A phenylalanine stood out among the leucines, valines and isoleucines that lined the site, a surface of helices and strands on the DNA-directed RNA polymerase subunit Rpo11 from Thermoproteaceae.

Target sequence: MLNLEILRLDDKHLEVKLKGESYTLFSPLVEYLSNDPDVEYVQFDVDHPLQENVYFKLKVRRGTPLEAVQRAVNTILADLEELEKGLLQ

Starting minibinder, 74 residues: MRSALRKILELFDRFAEGDMSLEEVVNEIENLLDENDDDDDDEIDLIEVLISIFLYQYGGEEAASLIERIFSRL

A model of the two together, with the target as the first chain:
């Protein structure tokens, strides 16, 4: 379970502090966001290995940060479902 | 195969369209999480991120308490 603290959320910016070891979701999330034309930047920084603080930063150039995250999650779900079908065949 | 994430994304769409109130969305999320003990940790992490951003955006003064209420079920 993530310990999540929203540090900033406005019309174009989202900054989140996370504490925990389960980062599997953020690799594909950052990948899809970095390829999104409406995303100006996305950044995923680990503060220190022993502290395990992670900072997720997102700025959009169009729309809102929530809309960008929703698009990325939709794509992750579609890809996961396609992968699961392939493994079950 | 069930995915709470898909249902949550649909709830956010209905909220954006004006078809559901914030309270209705929160209630449905709680119902989904009560039923959703089969999902893996990656899906749960994405759910936490989406719900936190949504509630912080639309929950106003109640955002933190609503987030804690929902995540107490995880």
């Amino acid at each position: 379970m993530l310990n999540l603290e929203i540090l900033r959320l406005d019309d174009k910016h989202l900054e989140v502090k996370l504490k925990g070891e389960s980062y599997t979701l953020f690799s594909p999330l950052v990948e899809y966001l970095s390829n999104d034309p409406d995303v100006e930047y996305v950044q995923f920084d680990v503060d220190h290995p022993l502290q395990e603080n992670v900072y997720f930063k997102l700025k959009v150039r169009r729309g809102t940060p929530l809309e960008a995250v929703q698009r990325a999650v939709n794509t992750i779900l579609a890809d996961l479902e396609e992968l699961e079908k392939g493994l079950l065949q | 195969m069930r995915s709470a994430l898909r249902k949550i994304l649909e709830l956010f769409d209905r909220f954006a369209e004006g078809d559901m109130s914030l309270e209705e969305v929160v209630n449905e999320i709680e119902n989904l999480l009560d039923e959703n003990d089969d999902d893996d940790d990656d899906e749960i992490d994405l759910i936490e991120v989406l719900i936190s951003i949504f509630l912080y955006q639309y929950g106003g003064e109640e955002a933190a308490s609503l987030i804690e209420r929902i995540f107490s079920r995880l």

All structures and binding outcomes described here were computed, and none was measured. Each round edited the current lead, meaning the best design up to that point, and was judged against it.

## Round 1: F54Y

What F54Y did to predicted binding was weaken it. In binder helix 3, phenylalanine and tyrosine both rested against the target's L66. The added hydroxyl may have been poorly suited to this nonpolar neighbour. The starting design remained the current lead.

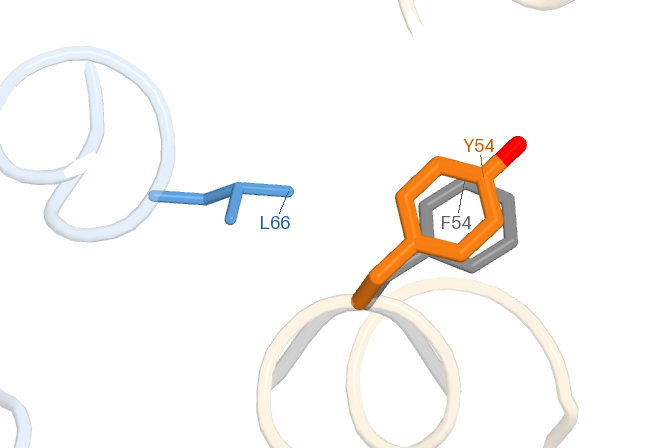
F54Y beside target L66, with the old side chain in gray, the new one in orange and the target in blue. Throughout, dashed lines are the polar contacts of just the one model drawn; the text follows the consensus of the predictions, so the two can differ.

## Round 2: V49L

With V49L, the modelled affinity rose. Valine at this helix 3 position had touched the target's F26, whereas leucine also reached L4 on a target strand. The longer side chain probably filled the hydrophobic space between them better. The edit was carried forward.

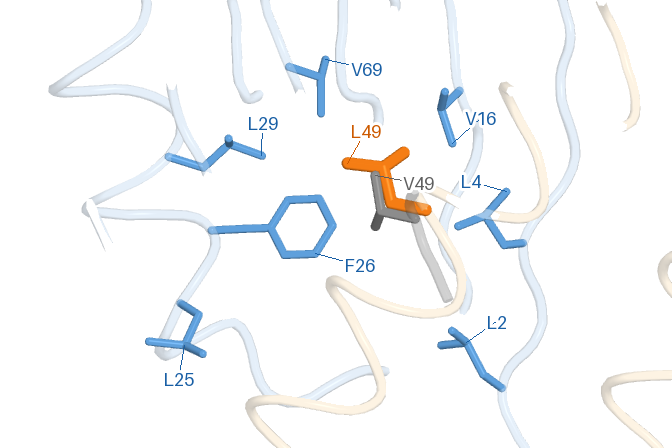
V49L among target L2, L4, V16, L25, F26, L29 and V69.

## Round 3: L9I

For L9I, the prediction was essentially unchanged binding. The binder's L9, in helix 1, had lain against target Q70, V73 and N74. Isoleucine kept V73 and N74, apparently an adequate match given its equal size and similar hydrophobicity. The current lead retained leucine.

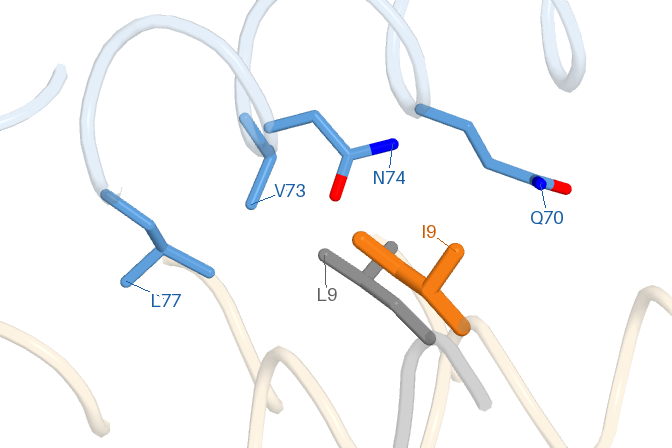
L9I facing target Q70, V73, N74 and L77.

## Round 4: D42M and D45A

With D42M and D45A in place, the binder was expected to bind better. In helix 3, D42 had hydrogen-bonded to target T24 and touched L25, while methionine settled against P28. D45 had only grazed target S22 and F26, while alanine nestled against L25 and F26. Removing charges from a greasy patch plausibly helped, although neither edit was tested alone. Both were kept.

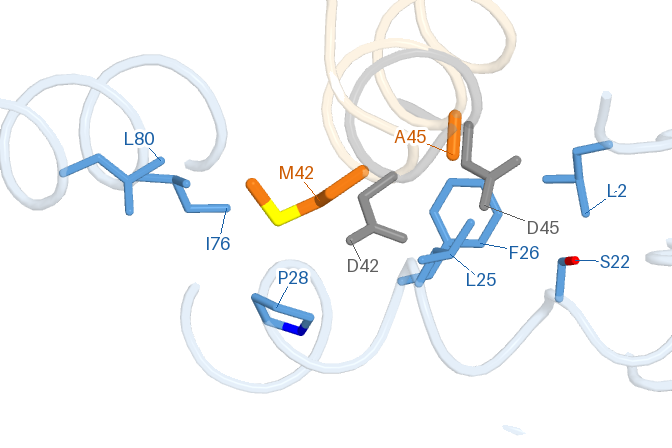
D42M and D45A near target S22, L25, F26 and P28.

## Round 5: L9M and F54M

The effect of L9M with F54M was to weaken predicted binding greatly. Binder M9 met the same target residues as leucine, but M54 lost the phenylalanine's hold on target L66. Methionine's flexibility may have been costly at either position. Both edits were discarded.

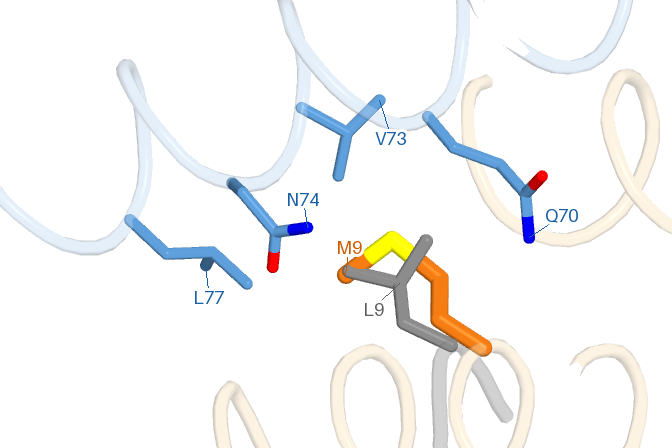
L9M facing target Q70, V73, N74 and L77.

## Round 6: L9V and Q57E

Relative to the current lead, L9V with Q57E lowered the computed affinity. Valine only skimmed target Q70, V73 and N74, where leucine had made firm contact. Binder residue 57, in helix 3, was marginal to the interface before and after. Lost reach at position 9 was therefore a likely, though unproven, cause. Neither edit was kept.

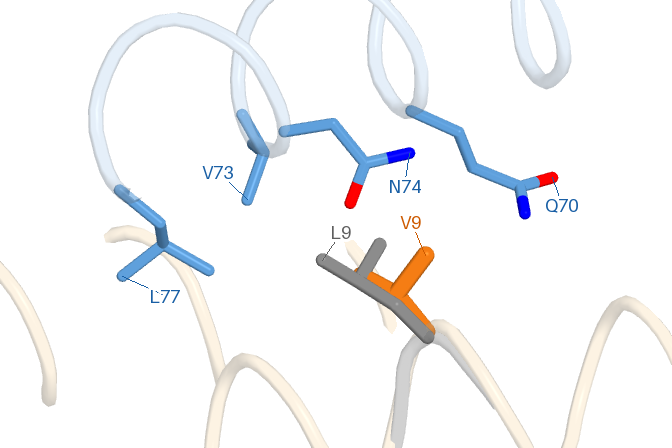
L9V opposite target Q70, V73, N74 and L77.

## Round 7: L9N and D41F

For L9N with D41F, the prediction was weaker binding. Asparagine formed hydrogen bonds to target Q70 and N74 but gave up leucine's contact with V73. Binder residue 41, in helix 3, touched target L25 either way. The new bonds may not have repaid the loss of hydrophobic burial, and the pair was dropped.

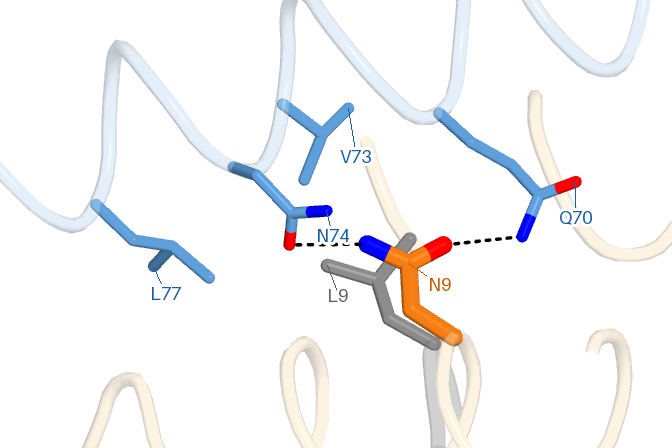
L9N beside target Q70, V73, N74 and L77.

## Round 8: R6N and L49W

Carrying R6N and L49W, the binder was expected to bind far worse. R6 in helix 1 had lain along target L77 and formed a salt bridge with E81; asparagine merely brushed L77. Tryptophan kept target L4 and F26 and added V16, L18, L29 and F56, but binder D41 and A45 lost contacts nearby. Crowding by the large ring, the missing salt bridge or both could have been responsible. The current lead stood.

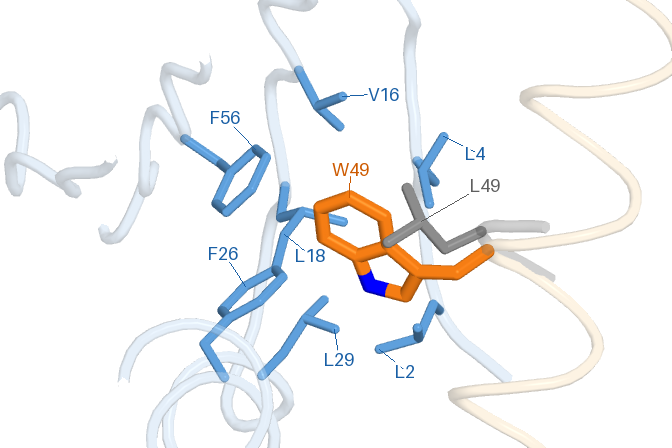
L49W among target L2, L4, V16, L18, F26, L29 and F56.

## Round 9: L5E and D13S

What L5E and D13S did to predicted binding was weaken it severely. In helix 1, L5 had covered target V73 and L77, while D13 had scarcely reached Q70. The variant could not be placed reliably on the target, so its contacts were unknown. A charge facing a hydrophobic patch was the likelier culprit. Both edits were rejected.

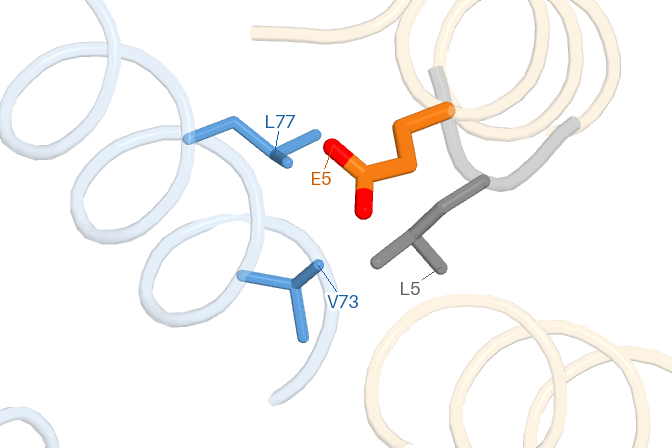
L5E near target V73 and L77, with the variant laid onto the earlier design's pose.

## Round 10: D41P

D41P neither raised nor lowered the modelled affinity appreciably. Proline leaned on target L25 just as aspartate had. Its location near the start of helix 3, where a backbone NH is less needed, may explain the tolerance. The current lead kept D41.

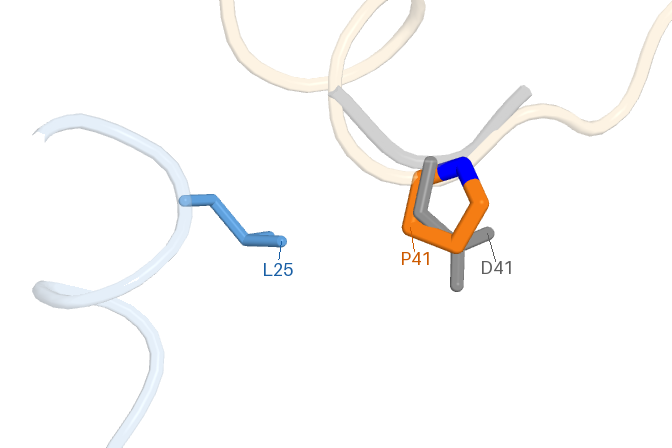
D41P beside target L25.

## Round 11: L46F and F54P

For L46F with F54P, both in helix 3, the prediction was weakened binding. Binder F46 preserved leucine's contacts with target F26, L29 and V73 and added I76, while P54 still touched target L66. These contacts did not explain the decline, though proline may have strained the helix or phenylalanine crowded the interface. Neither was retained.

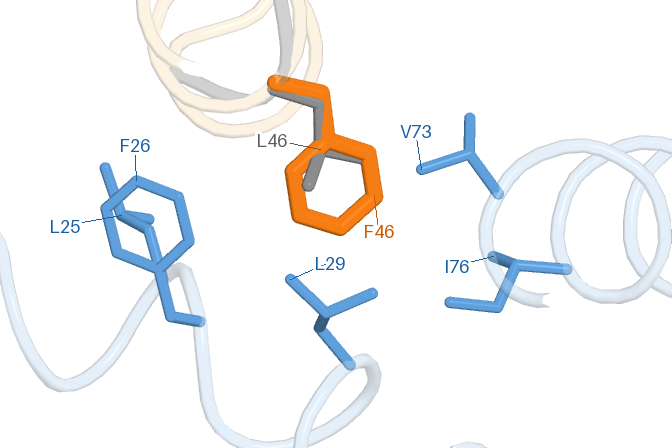
L46F among target L25, F26, L29, V73 and I76.

## Round 12: I53Y

With I53Y in place, the binder was expected to bind much worse. This helix 3 isoleucine had fitted among the target's L9, L14, L66 and V69. Tyrosine exchanged V69 for P65 and hydrogen-bonded to the backbone of L66, while binder L50, S52 and F54 lost contacts. The ring was probably too large for the pocket and displaced its neighbours. Isoleucine stayed.

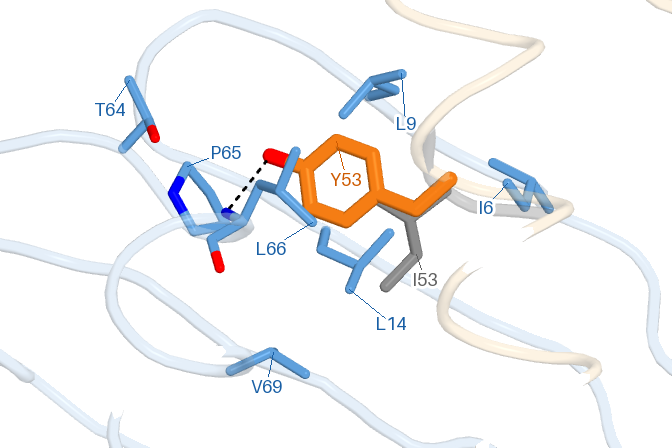
I53Y among target I6, L9, L14, T64, P65, L66 and V69.

## Round 13: R6W and L9F

Together, R6W and L9F weakened predicted binding. Tryptophan kept target L77 and added N74, but replaced the salt bridge to E81 with a hydrogen bond. Phenylalanine touched the same target residues as leucine. Lost charge pairing or excess bulk on helix 1 could account for the result, and both edits were set aside.

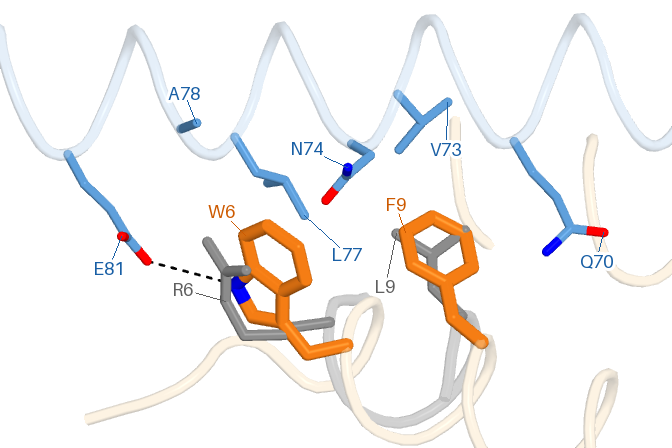
R6W and L9F along target Q70, V73, N74, L77, A78 and E81.

## Round 14: Y58K

Y58K lowered the computed affinity relative to the current lead. This helix 3 tyrosine had only brushed target L66, and lysine found no stable partner. Binder L46 and F54 also lost touch with target V73 and L66, respectively, suggesting an indirect effect on how the helix sat. Tyrosine was retained.

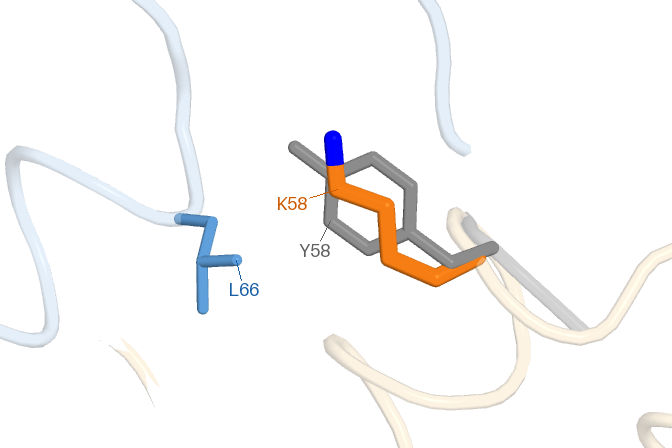
Y58K near target L66.

## Round 15: L50P and Y56W

For L50P with Y56W, the prediction was far weaker binding. Binder L50 had spanned target V69, Q70 and V73, whereas proline reached only V69. Tryptophan, further along helix 3, kept tyrosine's contacts with target I6 and L9. A mid-helix proline probably distorted the backbone, consistent with binder L46 losing target F26 and L29. The pair was discarded.

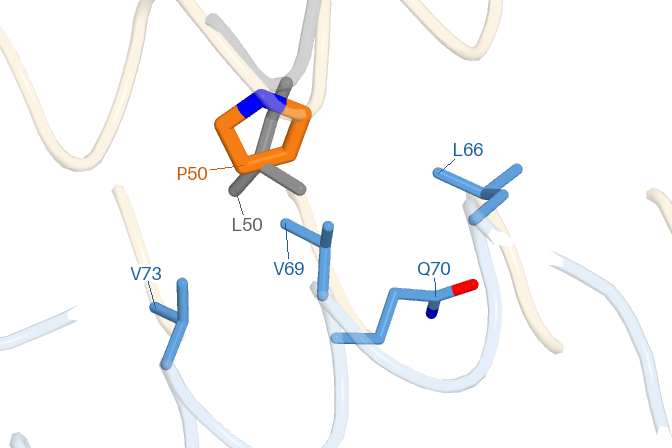
L50P facing target L66, V69, Q70 and V73.

## Round 16: E48Q, Y56A and F71L

With E48Q, Y56A and F71L in place, the binder was expected to bind better. In helix 3, E48 had touched target L2; glutamine also hydrogen-bonded to that residue's backbone and reached L4. Alanine kept target I6 but released L9. In helix 4, L71 grazed target M1, where F71 had made no lasting contact. A neutral amide plausibly suited this leucine-rich edge, but no edit could be credited separately. All three were kept.

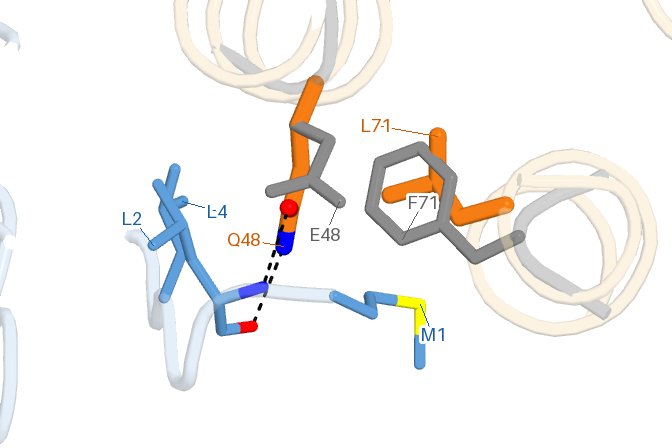
E48Q and F71L near target M1, L2 and L4.

## What the target wanted

The best design overall combined V49L, D42M, D45A, E48Q, Y56A and F71L. It was predicted to bind far better than the starting design, and its interface was modelled with confidence.

Final sequence: MRSALRKILELFDRFAEGDMSLEEVVNEIENLLDENDDDDDMEIALIQLLISIFLAQYGGEEAASLIERILSRL

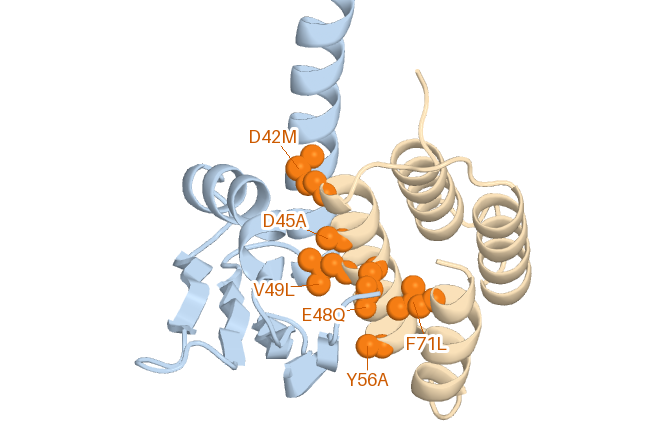
The final complex, with the target in pale blue, the binder in pale orange and side chains that differ from the start as orange spheres.

The predictions favored a stripe of medium-sized aliphatic residues on binder helix 3. L46 and L49 met the target's F26, L50 covered target V69 and V73, and I53 sat beside target L14 and L66, flanked by binder F54. Leucine in place of valine at position 49 was the only gain traced to a single edit. Around this core, the predictions preferred uncharged side chains to acids at positions 42, 45 and 48, although those edits came in combinations.

On binder helix 1, they favored a hydrophobic L5, leucine or isoleucine at position 9, and R6 paired with the target's E81. Towards the rim, binder position 41 tolerated proline, and position 56 accepted alanine alongside other edits.

The predictions disfavored tyrosine at binder positions 53 and 54 and lysine at 58. On the less certain evidence of paired edits, they also argued against aromatic rings at 6, 9, 46 and 49, an acid at 5, and proline in the body of helix 3. Extra contacts were no guarantee of better predicted binding: the favored side chains appeared to fit the available space while leaving their neighbours in place.